The target is a class I cytochrome c from the Bacteroidota/Chlorobiota group, a member of a family of heme proteins best known for carrying electrons. The binding site spans helices and loops, and mixes greasy side chains such as methionine and isoleucine with polar ones such as glutamine and serine.

Target sequence: MKNTVLIITSGLILSLTLGVSQQNGEWKAPASADKITNPFIGNTTATVEGKKLYKQMCTVCHGNTGKGDGMGGMSLNPRPSNFTTEKFQSQTDGAIYWKLTEGRAPMASYRNILEEEQRWQLVNYMRTLKK

The starting design is a 67-residue minibinder with two helices: DTKREEFERALRRRYRDQKAAIMRTYRIMMARLKRNGAPGSAKRRVRRALRREMREARKSFLEVLAQ

This is the structural model for those sequences.
């Protein structure tokens, strides 16, 4: 019985090590996020407001052009996403919105900082950063 | 109210974390320059970048907090 407890404890340590690898892995929104509809598709005003929010809140880490090269991001692990890539831009609007809402350390959650409309405005602007 | 309190707390945490990340980047960049014997002009450029990024982070924090 005591030896069985020690084995279980060793397994928990191994699981924590795998958790560290998972923290550095691909950030994927749940499939349910793909069903969240952007209410501002094609809305030019929303894109203009999104640009203002981006300059206020995102450039420190993601850079002025969205390449993930801001000084506040260079020491982060994982590094900030590069919004100019096909990899980023192939996500649904709902997935991007979900990520802004939830965050994943070191990326902050915006659930309590930005209103839902503002998070969609950022999604709209981030689409303009595609290369 | 509780919604305002949550907003301010989240914003202050984000600002604190941004400052720490900028400072860590600065220390890494400066340590590399010193190790490589870089000229004073290179070190001055990194110090200016630190001041600029800290100023922008503070401006963002104060502007959003005032909303």
């Amino acid at each position: 019985m005591k030896n069985t407890v020690l084995i279980i404890t060793s397994g928990l340590i191994l699981s924590l090590t795998l958790g560290v690898s998972q923290q550095n892995g691909e950030w994927k929104a749940p499939a349910s996020a793909d069903k969240i509809t952007n209410p501002f598709i094609g809305n030019t005003t929303a894109t203009v407001e999104g640009k203002k929010l981006y300059k206020q809140m995102c450039t420190v880490c993601h850079g002025n052009t969205g390449k993930g090269d801001g000084m506040g991001g260079m020491s982060l692990n994982p590094r900030p996403s590069n919004f100019t890539t096909e990899k980023f831009q192939s996500q649904t609007d709902g997935a991007i919105y979900w990520k802004l809402t939830e965050g994943r350390a070191p990326m902050a959650s915006y659930r309590n900082i930005l209103e839902e409309e503002q998070r969609w405005q950022l999604v709209n602007y981030m689409r303009t950063l595609k290369k | 109210d509780t919604k305002r309190e949550e907003f301010e707390r989240a914003l202050r945490r984000r600002y604190r974390d941004q400052k720490a990340a900028i400072m860590r980047t600065y220390r890494i960049m400066m340590a590399r320059l010193k190790r490589n014997g870089a000229p004073g002009s290179a070190k001055r450029r990194v110090r200016r970048a630190l001041r600029r990024e800290m100023r922008e982070a503070r401006k963002s924090f104060l502007e959003v907090l005032a909303q």

All structures and changes in binding described here are computed predictions, and none has been checked by experiment.

On the binder's first helix, F7 and A10 rest against target I113, R14 lies by target M57 and Y110, and A21, I22, R24 and T25 cover the patch around target M71 and S75. On the second helix, E53 meets target M71, while S60, E63 and V64 gather around target Q56. Each round mutates the parent, meaning the best binder so far, and is judged against it.

Round 1 makes F7->G, and predicted affinity decreases sharply. In the parent, this phenylalanine near the start of the first helix lays its ring against target I113. The variant cannot be placed reliably on the target, but glycine plausibly costs both a hydrophobic contact and some helix stability.

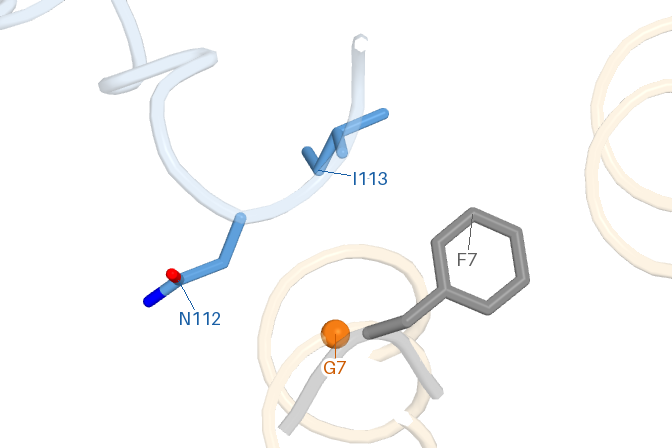
F7->G laid onto the parent's pose, with the old side chain in gray, the new residue in orange, and target N112 and I113 in blue. Each close-up shows one of several predicted models, with close polar atoms joined by dashes; the text goes by what most predictions agree on, which may be fewer bonds.

In round 2, L11->F decreases predicted affinity. Binder L11, a turn further along, only grazes target M57 and I113. A rigid aromatic ring may be too bulky for that space, although the modelled complex is too uncertain to show it.

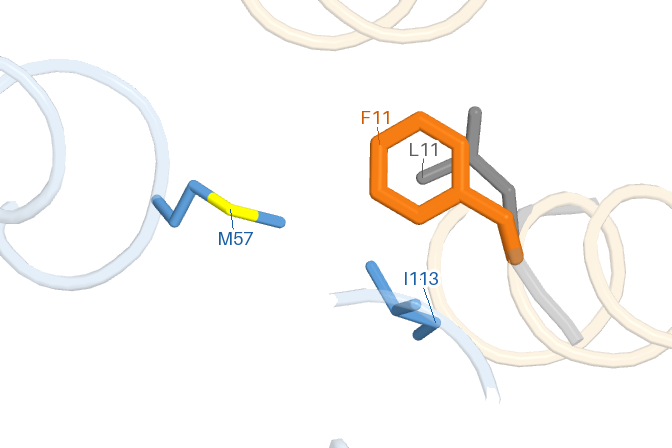
L11->F superimposed on the parent's pose, beside target M57 and I113.

Round 3 tries A21->G, which leaves predicted affinity about the same. The alanine sits against target G72, and its backbone hydrogen bonds to target S75. Glycine keeps only faint contact there, while binder Q18 settles against target V60, perhaps making up the difference. The parent keeps its alanine.

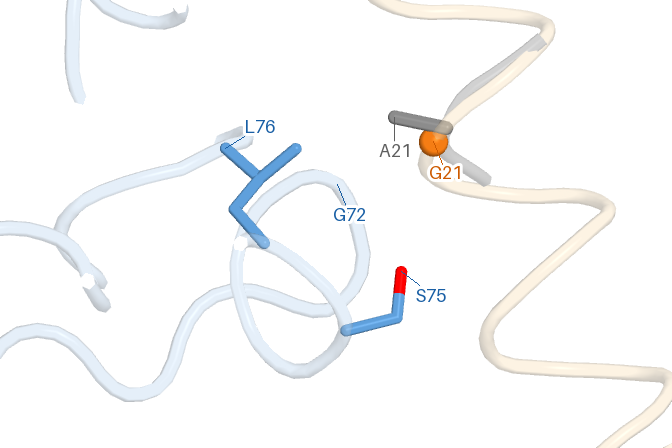
A21->G with target G72, S75 and L76.

With R24->Q in round 4, predicted affinity is essentially unchanged. Arginine and glutamine both lean on target S75 from the first helix, suggesting that this contact has no need of a positive charge. The mutation is not kept.

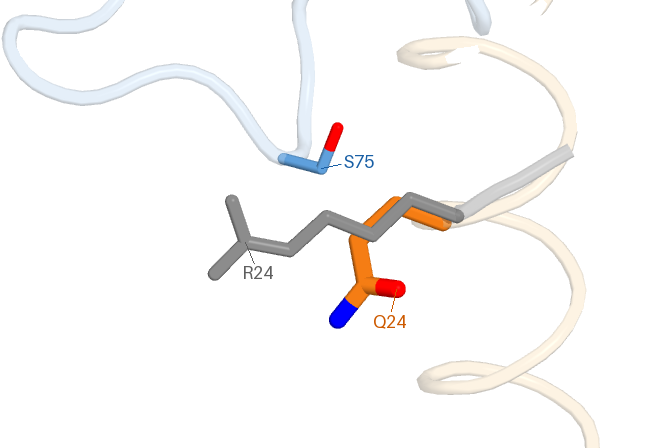
R24->Q next to target S75.

Round 5 combines E6->Y + A21->N + R24->T, and predicted affinity decreases steeply. In the parent, E6 brushes target N112, A21 lies close to target G72 and S75, and R24 also meets S75. No dependable binding geometry emerges for the variant, and the loss cannot be assigned to any one of these first-helix mutations.

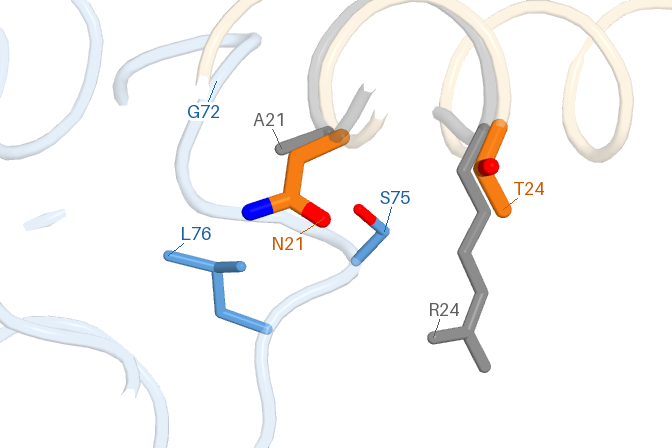
A21->N and R24->T overlaid on the parent's pose, with target G72, S75 and L76.

Round 6 makes R14->H, and predicted affinity increases greatly. The arginine lies among target M57, A108, Y110 and I113, hydrogen bonding to Y110 and to the backbone of M57. Histidine gives up A108 and that backbone bond but keeps the rest. Elsewhere, binder A10, Q18 and S60 gain close contact with target N112, V60 and Q56, respectively.

A reasonable reading is that a compact, mostly neutral ring suits this rather hydrophobic patch better than a long charged chain, and lets the helices settle more snugly. This variant becomes the parent.

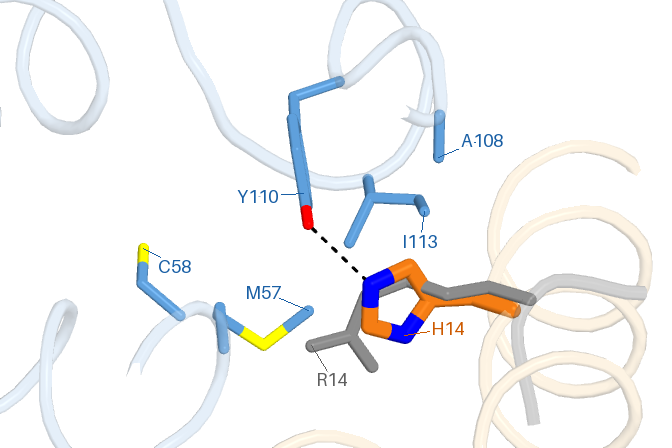
R14->H among target M57, C58, A108, Y110 and I113.

In round 7, Q18->W + A21->Y + E53->L brings a large decrease in predicted affinity. The parent's Q18, A21 and E53 touch target V60, G72 and M71, respectively. Large aromatics on neighboring turns of the first helix could crowd the interface, but the variant has no trustworthy placement and the three effects cannot be separated.

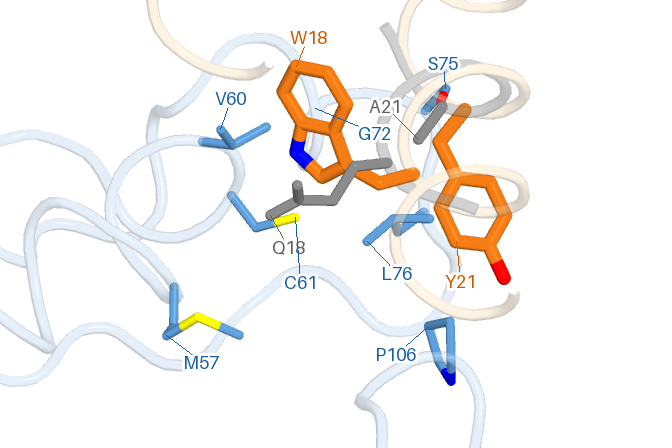
Q18->W and A21->Y laid onto the parent's pose, near target M57, V60, G72 and S75.

Round 8 tries S60->G, and predicted affinity increases. This second-helix serine rests against target Q56 and hydrogen bonds to its backbone, whereas glycine hardly reaches it. In exchange, binder L11 closes onto target M57, binder E63 presses against target Q56, and binder Q67 forms a hydrogen bond with target Q118. Removing the side chain may allow a better overall fit, worth more than the lost bond. G60 is carried forward alongside H14.

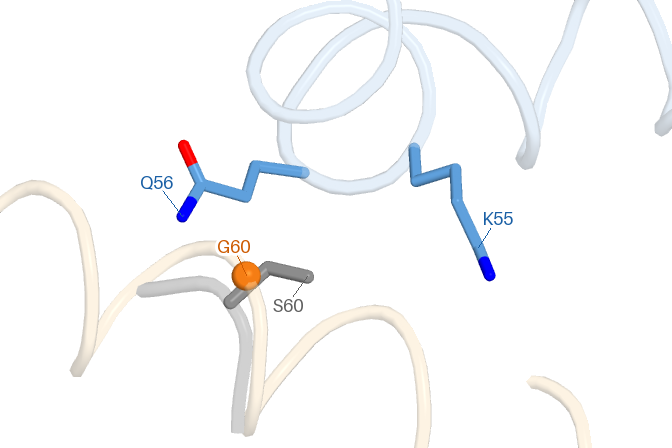
S60->G opposite target K55 and Q56.

With H14->I in round 9, predicted affinity decreases. Isoleucine still contacts target M57, Y110 and I113, and adds A108, but it cannot hydrogen bond to Y110. Binder A10 also loses its hold on target N112, and binder Q67 its bond to target Q118. Hydrophobic contact alone seems insufficient here. Since arginine also bonds to Y110, histidine's advantage probably lies in pairing that bond with a compact shape.

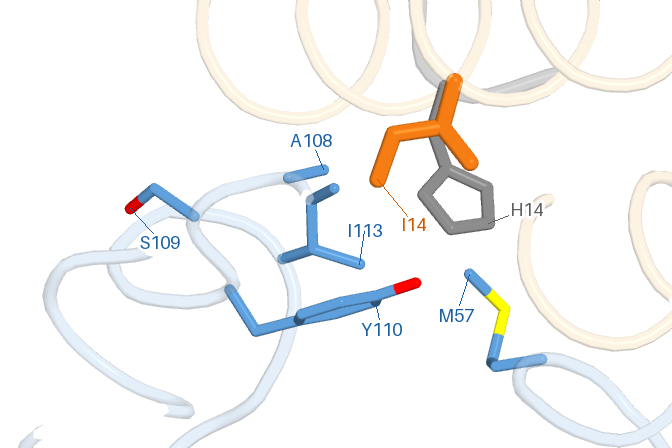
H14->I surrounded by target M57, A108, S109, Y110 and I113.

Round 10 makes R24->W, which decreases predicted affinity. Tryptophan lies against target S75 just as arginine does, so the contacts do not explain the loss. The parent retains R24.

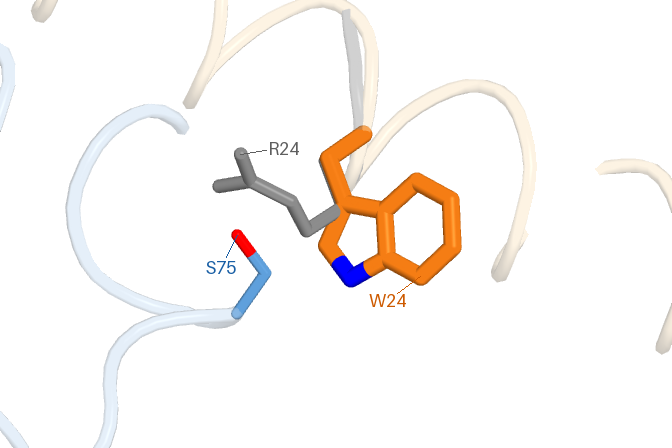
R24->W alongside target S75.

Round 11 combines E6->R + I22->L + E56->K, and predicted affinity increases. Binder position 6 only skims target N112 with either side chain. Leucine at 22 keeps isoleucine's contacts with target V60 and M71 and extends to G72. On the second helix, E56 has no lasting partner, but its lysine replacement hydrogen bonds to target N64. Binder L50 also gains contact with target M71, while binder E63 sits less closely against target Q56.

A better hydrophobic fit, the new bond and the shift toward positive charge could each contribute, and nothing isolates them. All three mutations enter the parent.

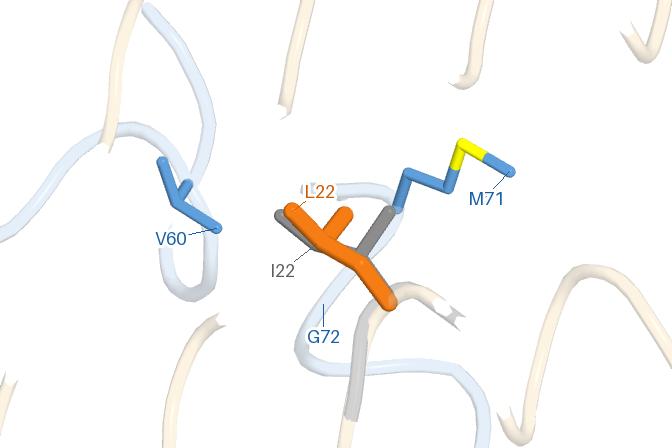
I22->L with target V60, M71 and G72.

In round 12, V64->M makes no appreciable difference to predicted affinity. Near the end of the second helix, both side chains contact target Q56 and M57. The longer, flexible methionine appears to do the same job as valine, which stays.

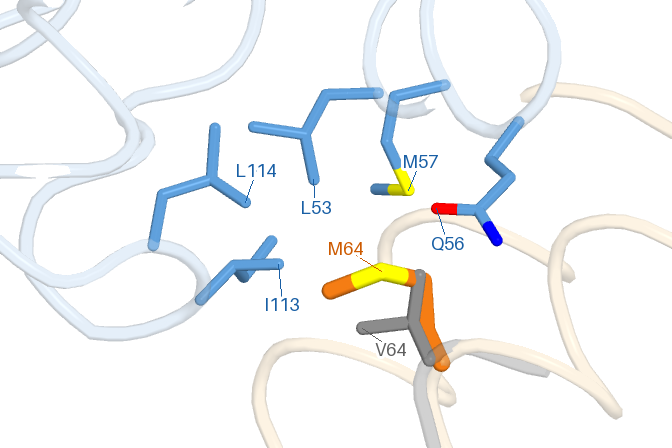
V64->M near target L53, Q56, M57, I113 and L114.

Round 13 tries L11->E, and predicted affinity decreases sharply. The parent's leucine now sits against target M57, while glutamate makes only glancing contact with M57 and I113. Binder E63 regains its closer contact with target Q56, evidently too little to compensate. The likely problem is a charged group, which prefers water, placed beside hydrophobic side chains.

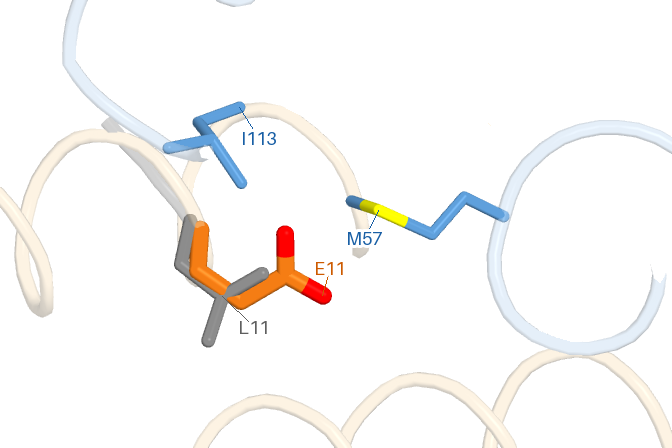
L11->E facing target M57 and I113.

After A21->H in round 14, predicted affinity holds about level. Histidine keeps the contact with target G72 and reaches target L76, but the backbone hydrogen bond to target S75 disappears. The trade looks even, so size alone does not rule out a residue here. The parent is unchanged.

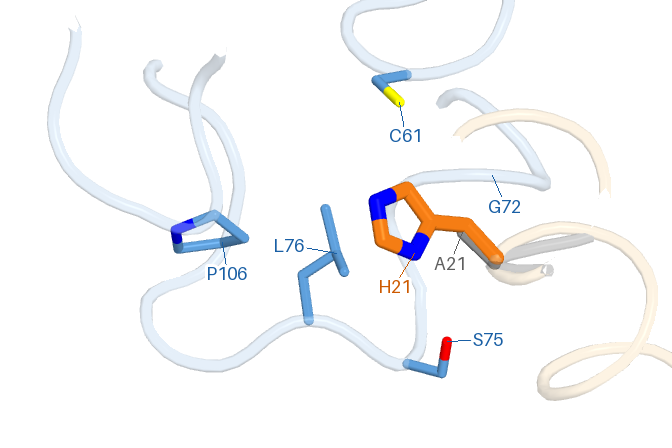
A21->H amid target C61, G72, S75, L76 and P106.

Round 15 makes R24->L, with predicted affinity staying much the same. Leucine touches target S75 as arginine does and is not adopted. Charged, polar and aliphatic side chains have now served about equally here, which hints that tryptophan's penalty comes from its bulk or shape.

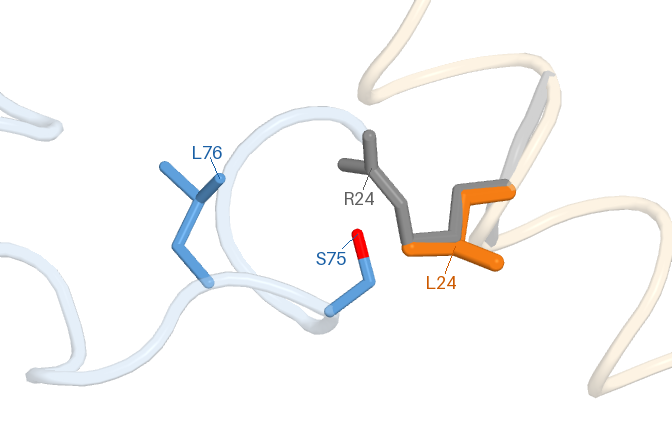
R24->L beside target S75 and L76.

In round 16, F7->Y + A10->I + R24->W decreases predicted affinity. Tyrosine stays against target I113 and adds a hydrogen bond to its backbone, isoleucine keeps target I113 but loses N112, and tryptophan still meets target S75. Further off, a salt bridge between binder K3 and target E115 breaks, and binder H14 and Q18 loosen from target M57 and V60. R24->W is unfavorable alone in an earlier parent, so the other two mutations cannot be judged from this result.

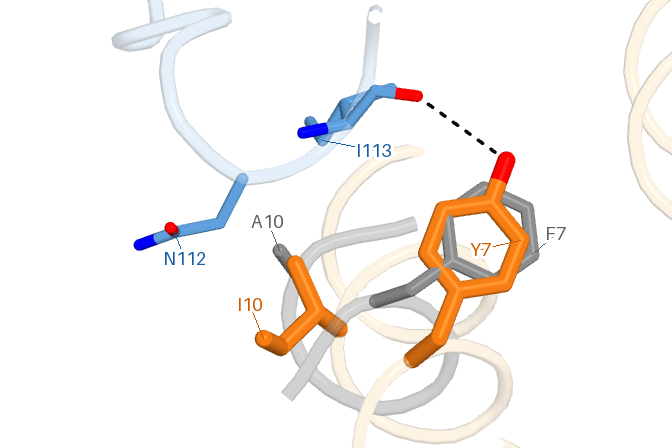
F7->Y and A10->I with target N112 and I113.

Round 17 combines A21->S + Y26->V + V64->Y, and predicted affinity decreases. Serine adds hydrogen bonds to target S75 and the backbone of G72, while binder position 26 remains at the fringe of target M71. Tyrosine at 64 leaves target Q56, keeps M57, spreads onto L53, I113 and L114, and bonds to Q118. Meanwhile, binder Q67 loses its own bond to Q118, and binder A49 replaces L50 against target M71. The richer contacts do not account for the decrease, and none of the mutations is kept.

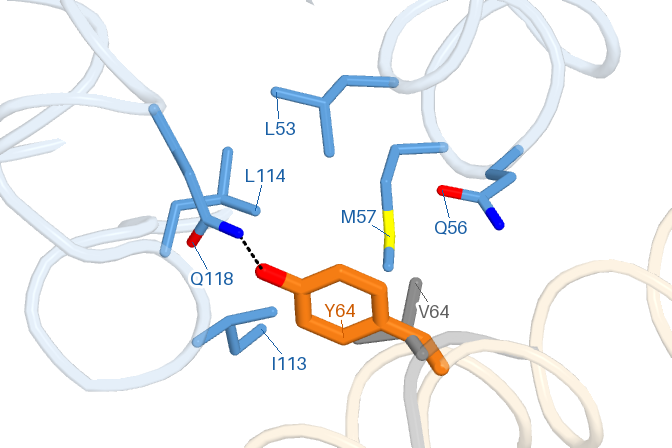
V64->Y among target L53, Q56, M57, I113, L114 and Q118.

Round 18 tries M29->V, and predicted affinity is about unchanged. This first-helix methionine only brushes target M71, and valine makes no sustained contact at all. There is apparently little to lose at this edge of the interface, and the parent stands.

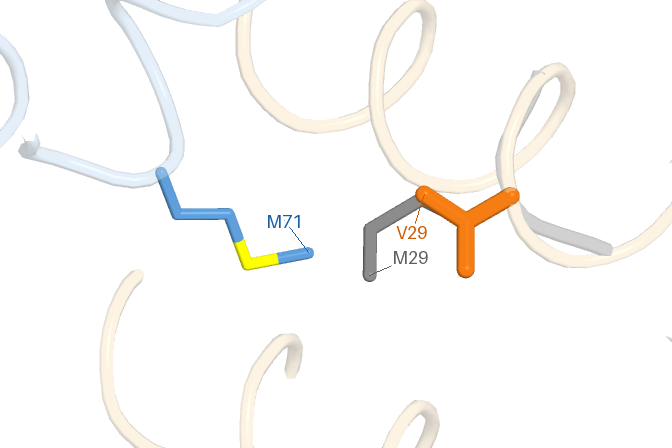
M29->V near target M71.

The best design overall is the one from round 11, carrying E6->R + R14->H + I22->L + E56->K + S60->G. Its predicted affinity is far higher than that of the start, and its interface is modelled with confidence.

Final sequence: DTKRERFERALRRHYRDQKAALMRTYRIMMARLKRNGAPGSAKRRVRRALRREMRKARKGFLEVLAQ

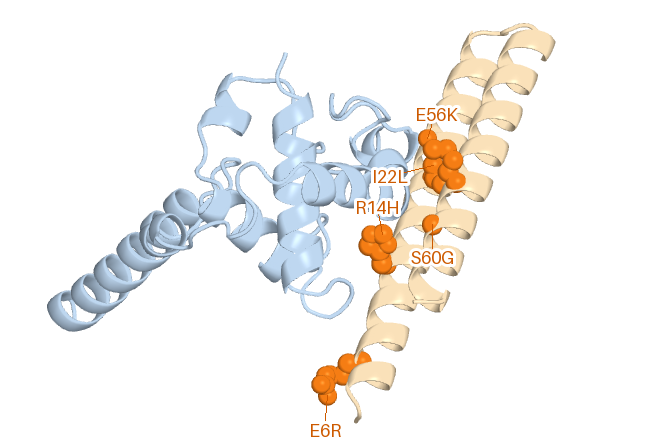
The whole final complex, with the target in pale blue, the binder in pale orange, and the side chains that differ from the start as orange spheres.

The predictions favor a binder whose first helix fits closely against two patches of this target. At the patch formed by target M57, Y110 and I113, they favor an aromatic ring at binder position 7, leucine at 11 and histidine at 14, where a compact side chain can still hydrogen bond to Y110. At the patch around target V60, M71, G72 and S75, the best model uses Q18, a small A21, a hydrophobic L22 and a hydrogen-bonding T25, though 18 and 22 are never varied alone and 25 is never varied.

On the binder's second helix, glycine is favored over serine at 60, and either valine or methionine serves at 64. Polar links complete the modelled interface, joining binder K3, K56, E63 and Q67 to target E115, N64, Q56 and Q118, respectively. Binder positions 21, 24 and 29 allow some variety without any predicted gain.

In the binder, the predictions argue against glycine at 7, a negative charge or a phenyl ring at 11, arginine or isoleucine in place of H14, and tryptophan at 24. They also counsel caution with several bulky substitutions at once. Extra contacts at one position do not guarantee higher predicted affinity, so each mutation is best judged by how the whole interface responds.